User: A tyrosine sits in a loop of this target, a Cro/CI family transcriptional regulator from Betaproteobacteria. How does the starting nanobody meet it?

Target: MVRSHLVELMRRHYLKATELARLANVNRSTVAALTRDRATRVDLSALERICTVLGCGLGDLLEIVPDEPRQNDNPPTARAT

Starting nanobody: QVKLQQSGGGLVQPGGSLRLSCAASESIANFNAVGWYRQAPGNQRELVATIFNRRYIFYADSVKGRFTISRDNAKNTVYLQMNNLEPGDTAVYYCNLDKSPSIRSYAGYWGQGTQVTVSS

The predicted pose of the binder on its target:
């Protein structure tokens, strides 16, 4: 899965989503989607502008992480390790 | 370890001006973000003005047109010029310098705080 670090980057500068959107000239909905991990599609130009403002690389903003195990499945009883 | 020394605060009447300074113990040219924050009693710290990526300047709406952030790389100093001060600007002001663009290697430094009081 792709995880966004935008919340962490904004928090350390006390920067609100609306303020980042203004500064990077991107839609507030794009910033909101990235902060809530709801983005499935993102304009590459928007990503570039956000990274350029923050002075980070794309790999600092977005990270490929392992998928979480499903927690709502019944766990295997004493058989799998 | 970067040390930050703040100066320039104090008591001023409404409509007055102050200039805050924040001197760093090393070059500020390499800092990704240099900025000013404030915290009034009972409130969370809030962003006032920041220079991101050495060139993108942001001001909070409440100070836009009245405050000016600047820096002098030769003196390793960040400034906040505050004009037309209002009682609502009363707070402790902090400078912050952040070297790292990455969450994985955060290197941020805070000044000690400077009291600004605006009262008639």
């Amino acid at each position: 899965m792709v995880r966004s670090h935008l919340v962490e980057l904004m928090r350390r500068h006390y920067l609100k989503a609306t303020e980042l959107a203004r500064l990077a000239n991107v839609n507030r909905s794009t910033v909101a989607a990235l902060t809530r991990d709801r983005a499935t599609r993102v304009d590459l130009s928007a990503l570039e502008r956000i990274c350029t403002v923050l002075g980070c690389g794309l790999g600092d903003l977005l990270e490929i992480v392992p998928d979480e195990p499903r927690q709502n499945d019944n766990p295997p009883t004493a058989r799998a390790t | 370890q970067v040390k930050l020394q703040q100066s320039g605060g104090g008591l001023v009447q409404p409509g007055g001006s102050l200039r805050l300074s924040c001197a760093a113990s090393e070059s500020i040219a390499n800092f990704n973000a240099v900025g000013w924050y404030r915290q009034a009693p009972g409130n969370q710290r809030e962003l006032v003005a920041t220079i991101f990526n050495r060139r993108y300047i942001f001001y909070a709406d409440s100070v836009k047109g009245r405050f000016t952030i600047s820096r002098d790389n030769a003196k390793n100093t960040v400034y906040l010029q505050m004009n037309n001060l209002e009682p609502g600007d009363t707070a402790v002001y902090y400078c912050n310098l952040d070297k790292s663009p990455s969450i994985r290697s955060y290197a941020g430094y805070w000044g000690q705080g400077t009291q600004v009081t605006v009262s008639s």

Expert: Everything said here about structures and binding comes from computed predictions, not measurements. The target's Tyr14 lies against the binder's framework residues Tyr37, Arg45, Leu47 and Trp110. Of the binding loops, CDR1 reaches target Leu54, CDR2 covers Leu23 and Val53, and CDR3 runs past Arg12. Numbering is sequential along each chain rather than by an antibody scheme.

User: What do Tyr56→Phe in CDR2 and Arg104→His and Gly108→Ser in CDR3 do together?

Expert: The design ranks higher and becomes the working design. Phe56 still rests on target Thr52 and Val53, His104 gives up arginine's salt bridges to target Asp60 and Glu63, and residue 108 has no lasting contact either way. These contacts don't explain the gain.

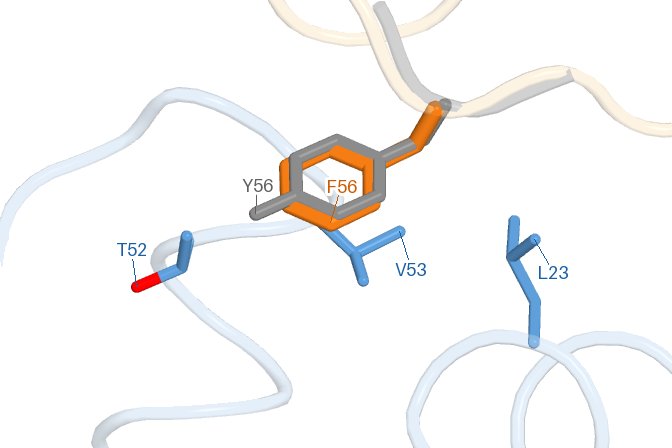
Tyr56→Phe, with the old side chain gray, the new one orange, and target Leu23, Thr52 and Val53 blue. Throughout, dashed lines are the polar contacts of just the one model drawn; the text follows the consensus of the predictions, so the two can differ.

User: Building on that, what about Ser100→Thr in CDR3?

Expert: Computed binding goes down. The backbone hydrogen bond to target Arg12 survives, but binder Ser102 loses its own. Threonine's branching may distort the loop.

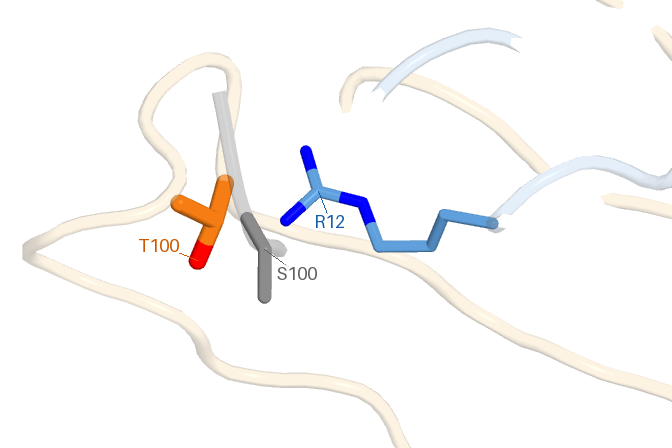
Ser100→Thr beside target Arg12.

User: And Asn32→Ile in CDR1, with Pro101→His and Ser102→Gly in CDR3?

Expert: That scores below the working design. Isoleucine cannot repeat asparagine's hydrogen bond to the target's Leu54 backbone, and His101 loses proline's contact with target Cys56, though Gly102 still bonds to Arg12. No single replacement can be blamed.

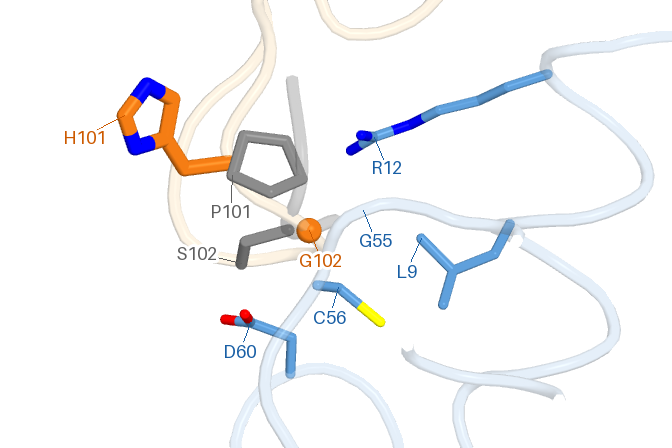
Pro101→His and Ser102→Gly near target Arg12, Cys56 and Asp60.

User: How does Ser102→Thr fare alone?

Expert: It ranks lower. Threonine keeps serine's backbone bond to target Arg12 and its contact with Asp60, and binder Asp98 even gains a salt bridge, so the contacts leave the drop unexplained.

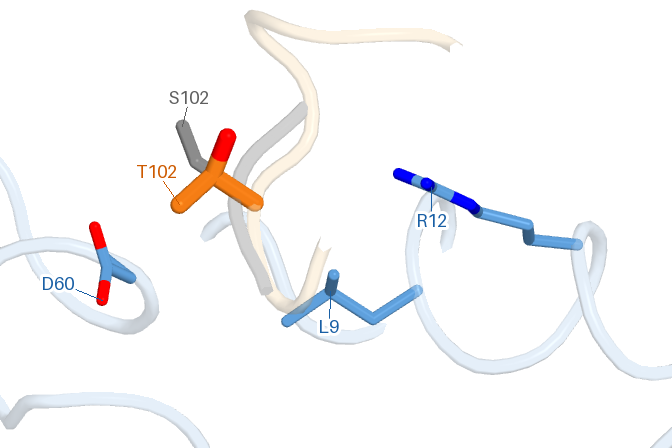
Ser102→Thr among target Leu9, Arg12 and Asp60.

User: What about Asn32→Glu, Phe58→His and Ser100→Glu, one in each loop?

Expert: Computed binding goes down sharply, and no reliable complex emerges. In the working design, Phe58 lies against target Leu15, Glu19 and Leu23. A more polar ring may suit those leucines poorly, but the added charges could also be responsible.

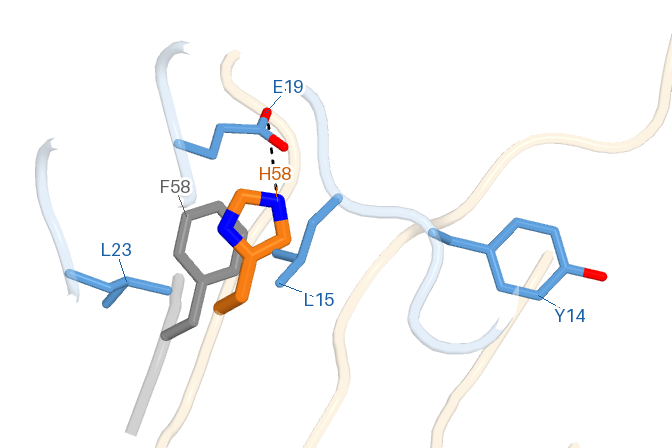
Phe58→His with target Leu15, Glu19 and Leu23.

User: Suppose Asn32→Gln comes with Phe56→Asp and Ile57→Leu in CDR2.

Expert: The design ranks far lower, and its placement is uncertain. Ile57 only grazes the target, whereas Phe56 covers target Thr52 and Val53, so exchanging that ring for a charge is a plausible cause.

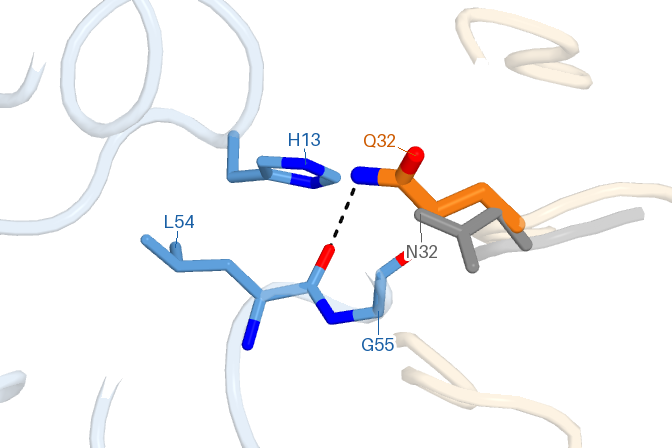
Asn32→Gln near target His13, Leu54 and Gly55.

User: What does Arg55→Ile do in CDR2?

Expert: It is expected to hurt. Arginine merely brushes target Thr52, isoleucine finds no stable partner, and binder Leu47 leaves target Leu15. Perhaps a greasy side chain is ill suited to this peripheral spot.

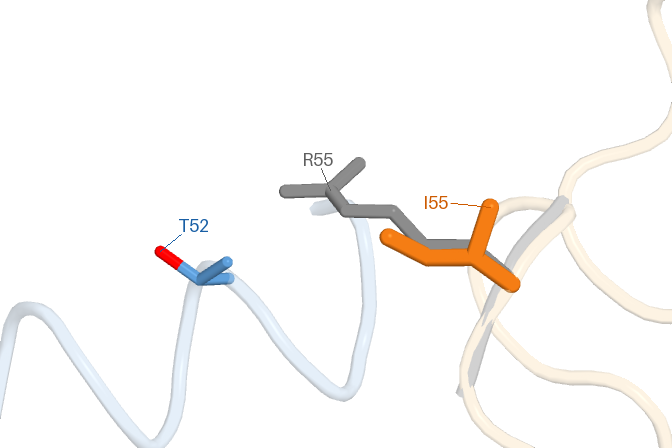
Arg55→Ile beside target Thr52.

User: And Pro101→His, Ser102→His and Ile103→Thr, all in CDR3?

Expert: Together they score far below the working design. Pro101's packing against target Cys56 disappears, as does Ile103's against His5 and Leu9. Binder positions 100 and 102 also lose their backbone bonds to target Arg12, suggesting that this whole stretch is unseated.

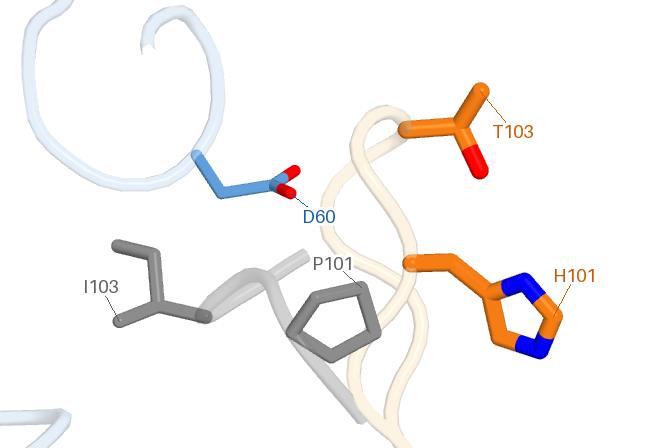
Ile103→Thr and Pro101→His near target Asp60, with the old binder laid onto the new pose.

User: What happens with Phe58→Ala?

Expert: Computed binding goes up, and Ala58 joins the working design. It gives up the ring's contacts with target Leu15 and Leu23 but still touches Glu19. The binder's Ile57 and Tyr59 gain backbone hydrogen bonds to target Arg22 and Glu19 respectively, and Phe56 now reaches target Leu23. Removing bulk probably lets CDR2 settle closer, although binder Asp61 loses its salt bridge to Arg22.

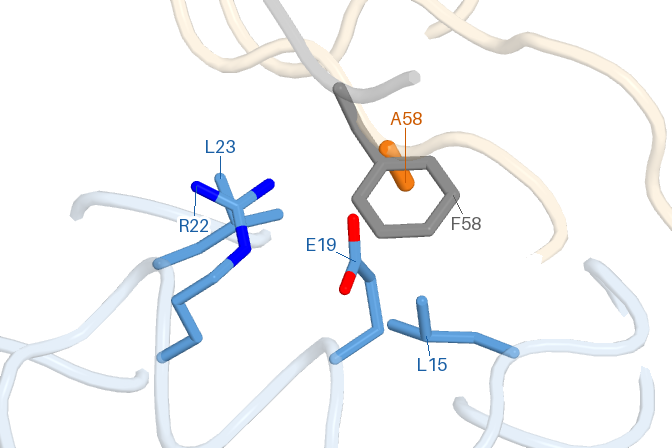
Phe58→Ala among target Leu15, Glu19, Arg22 and Leu23.

User: From there, what of Asn32→Phe, Ile103→Gly and, in CDR2, Phe52→Leu?

Expert: That design ranks much lower. Leu52 keeps the contacts with target His13 and Leu15, but Phe32 touches target Leu54 without hydrogen bonding, and Gly103 has no side chain to offer target His5 and Leu9. Some framework packing also goes, so the cause may be shared.

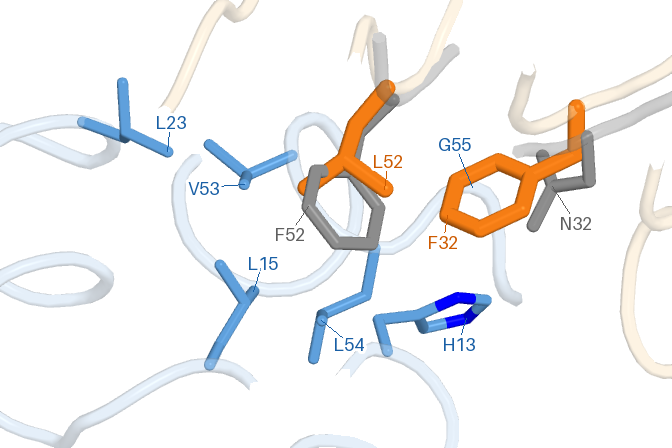
Phe52→Leu and Asn32→Phe with target His13, Leu15, Leu54 and Gly55.

User: How about Asp98→Gly in CDR3?

Expert: It scores below the working design. Aspartate leans on target His13, while glycine holds no contact, and binder Ile57 loses its bond to target Arg22. Glycine may also make the loop too flexible.

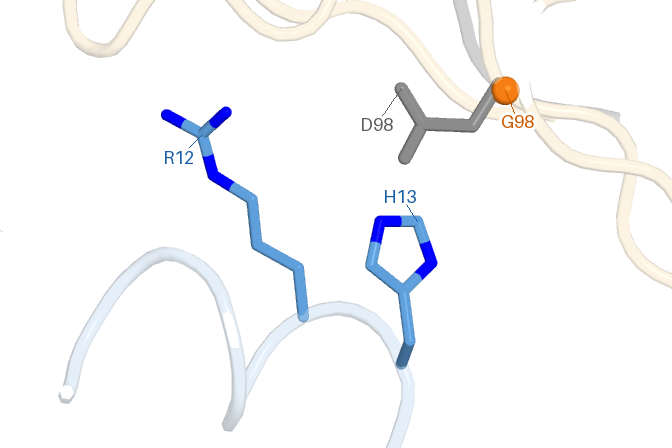
Asp98→Gly beside target Arg12 and His13.

User: And Ala58→Asn?

Expert: This replacement is expected to hurt badly, leaving no trustworthy pose to inspect. Alanine sits against target Glu19, and a larger, polar amide may prevent that close approach.

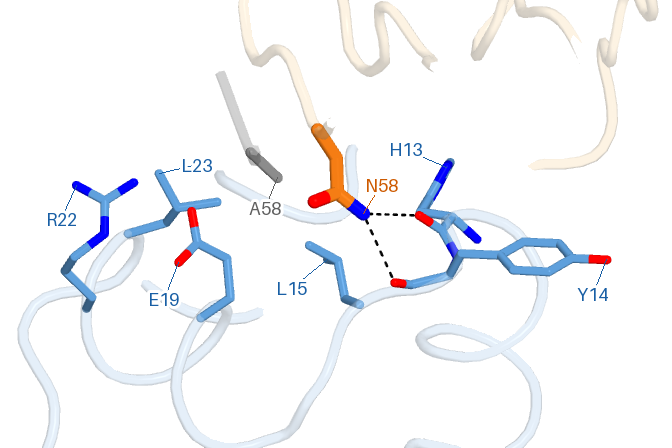
Ala58→Asn near target Leu15, Glu19, Arg22 and Leu23.

User: What follows from Asn32→Lys, Phe56→Pro and, in CDR3, Tyr106→Trp?

Expert: Computed binding goes down steeply, and the binder cannot be placed with confidence. Proline removes the ring lying on target Leu23, Thr52 and Val53 and restricts the backbone. The other replacements alter the residues facing target Leu54 and Arg12, so any could contribute.

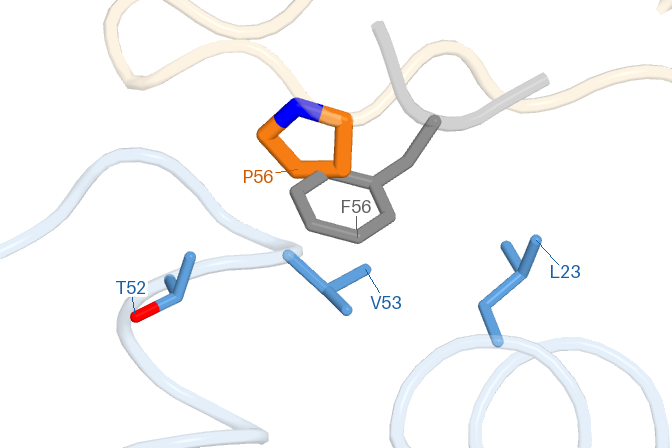
Phe56→Pro with target Leu23, Thr52 and Val53.

User: What if CDR2 takes Arg55→Lys, Phe56→Leu and Ile57→Val?

Expert: It ranks far lower. Lys55 loses a faint contact and Val57 keeps the backbone bond to target Arg22. Leu56 reaches only target Val53, dropping Leu23 and Thr52, and binder positions 58 and 59 let go of Glu19. The missing ring is a likely, though not isolated, cause.

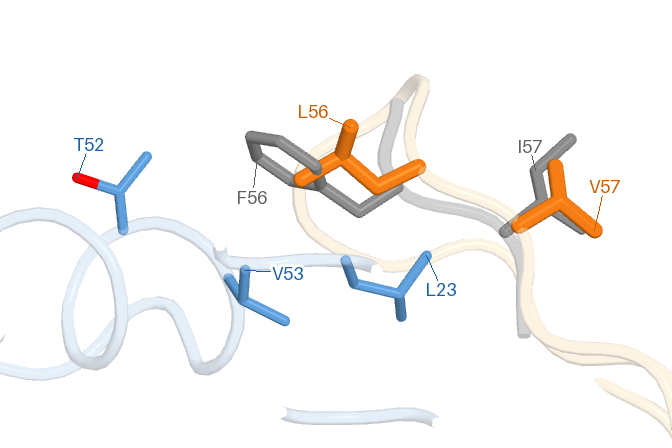
Phe56→Leu and Ile57→Val near target Leu23, Thr52 and Val53.

User: And Phe56→Met by itself?

Expert: It scores far below the working design. Methionine touches target Leu23 and Val53 but misses Thr52, and binder Tyr59 and Ser100 lose their backbone bonds to the target. A flexible hydrophobic chain apparently cannot stand in for a flat ring.

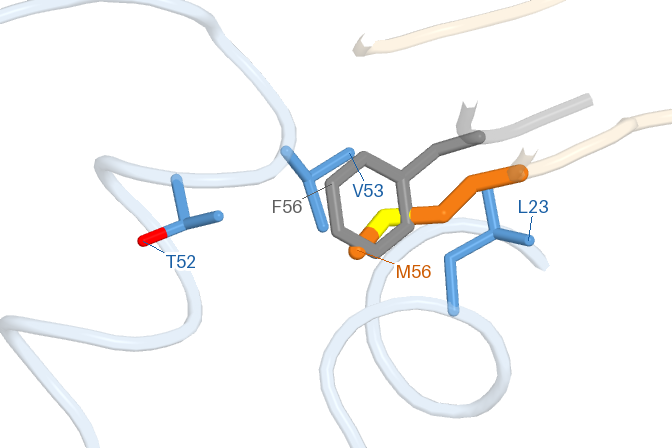
Phe56→Met beside target Leu23, Thr52 and Val53.

User: What about Phe56→Tyr?

Expert: It ranks about level, and the working design keeps Phe56. Both rings cover target Leu23, Thr52 and Val53, so the hydroxyl seems unimportant. The earlier gain that included Tyr56→Phe may therefore owe more to its companion replacements, although position 58 now differs.

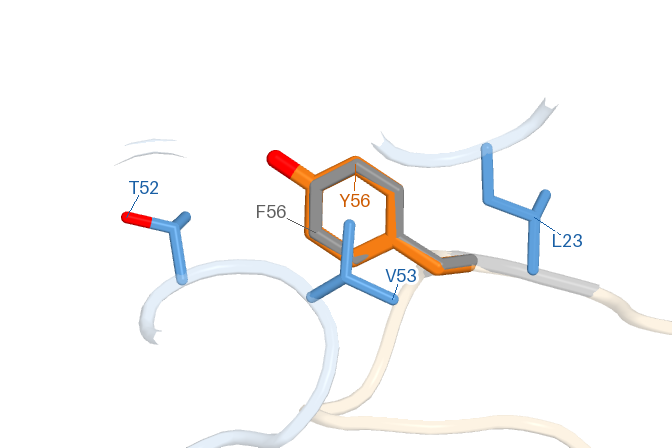
Phe56→Tyr against target Leu23, Thr52 and Val53.

User: How does Ala58→Gln compare?

Expert: Computed binding goes down a long way. Glutamine keeps the contact with target Glu19, reaches Leu15 and hydrogen bonds to the backbone of His13 and Tyr14. Yet binder Tyr37 loses its packing on His13, and Arg45 its packing on Tyr14. The new bonds seem to come at the expense of the wider fit.

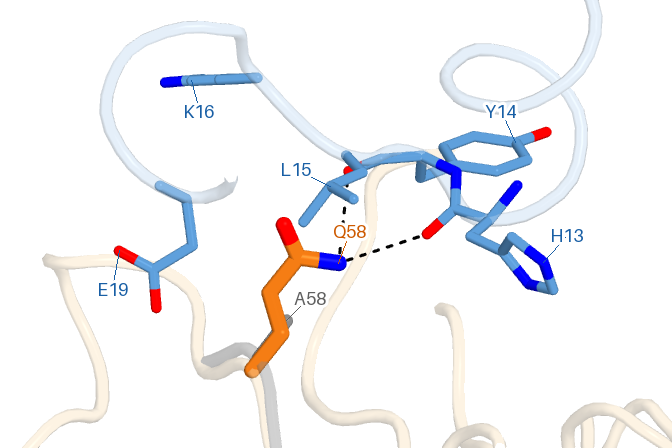
Ala58→Gln near target His13, Tyr14, Leu15 and Glu19, with the old binder laid onto the new pose.

User: What do Asp98→Thr, Ser100→Asp and Ile103→Tyr do?

Expert: The combination is expected to hurt. Thr98 still meets target His13, but Asp100 loses the backbone bond to target Arg12 despite their opposite charges. Tyr103 keeps target His5 while trading Leu9 for Asp60 and Glu63. Their separate effects are unknown.

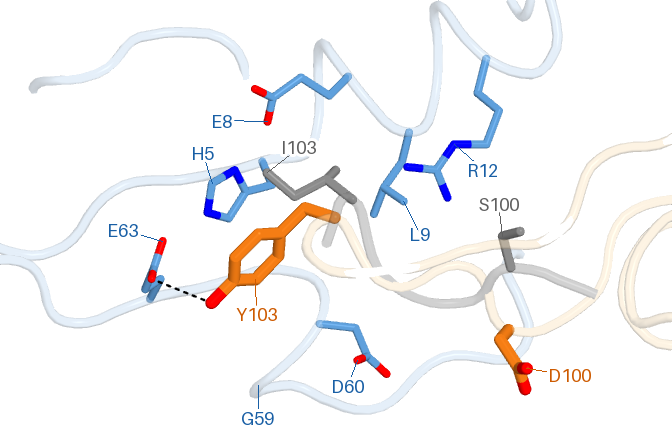
Ile103→Tyr and Ser100→Asp among target His5, Leu9, Arg12, Asp60 and Glu63.

User: Which design is best overall?

Expert: The one carrying Tyr56→Phe, Phe58→Ala, Arg104→His and Gly108→Ser. It ranks far higher than the start, and its interface is predicted with confidence.

Final design: QVKLQQSGGGLVQPGGSLRLSCAASESIANFNAVGWYRQAPGNQRELVATIFNRRFIAYADSVKGRFTISRDNAKNTVYLQMNNLEPGDTAVYYCNLDKSPSIHSYASYWGQGTQVTVSS

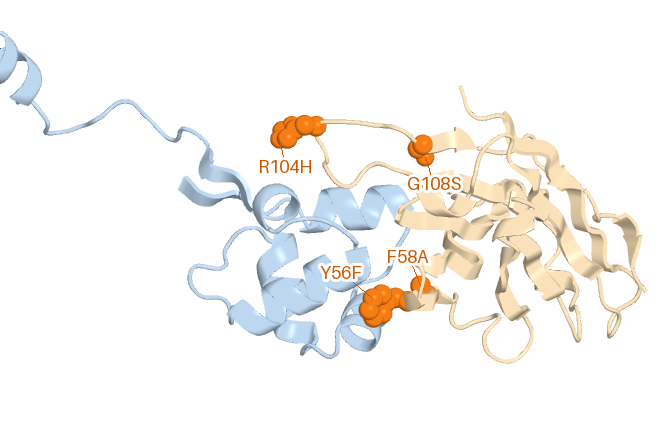
The final complex, with the target pale blue, the binder pale orange, and side chains that differ from the start as orange spheres.

User: So what does this target want from a binder?

Expert: The predictions favor an aromatic ring, phenylalanine or tyrosine, at binder position 56, over target Leu23, Thr52 and Val53. At 58 they favor alanine, which appears to let the neighbouring backbone bond to target Glu19 and Arg22. Arg55 is preferred to isoleucine, and in CDR3 they favor Asp98 against target His13, with Ser100 and Ser102 presenting their backbone to Arg12.

The best model also keeps the framework around target Tyr14, which goes untested, along with the binder's hydrogen-bonding Asn32 and nonpolar Phe52, Pro101 and Ile103, which are replaced only in combinations. The predictions argue against non-aromatic residues at 56, amides at 58, glycine at 98, and threonine at 100 or 102.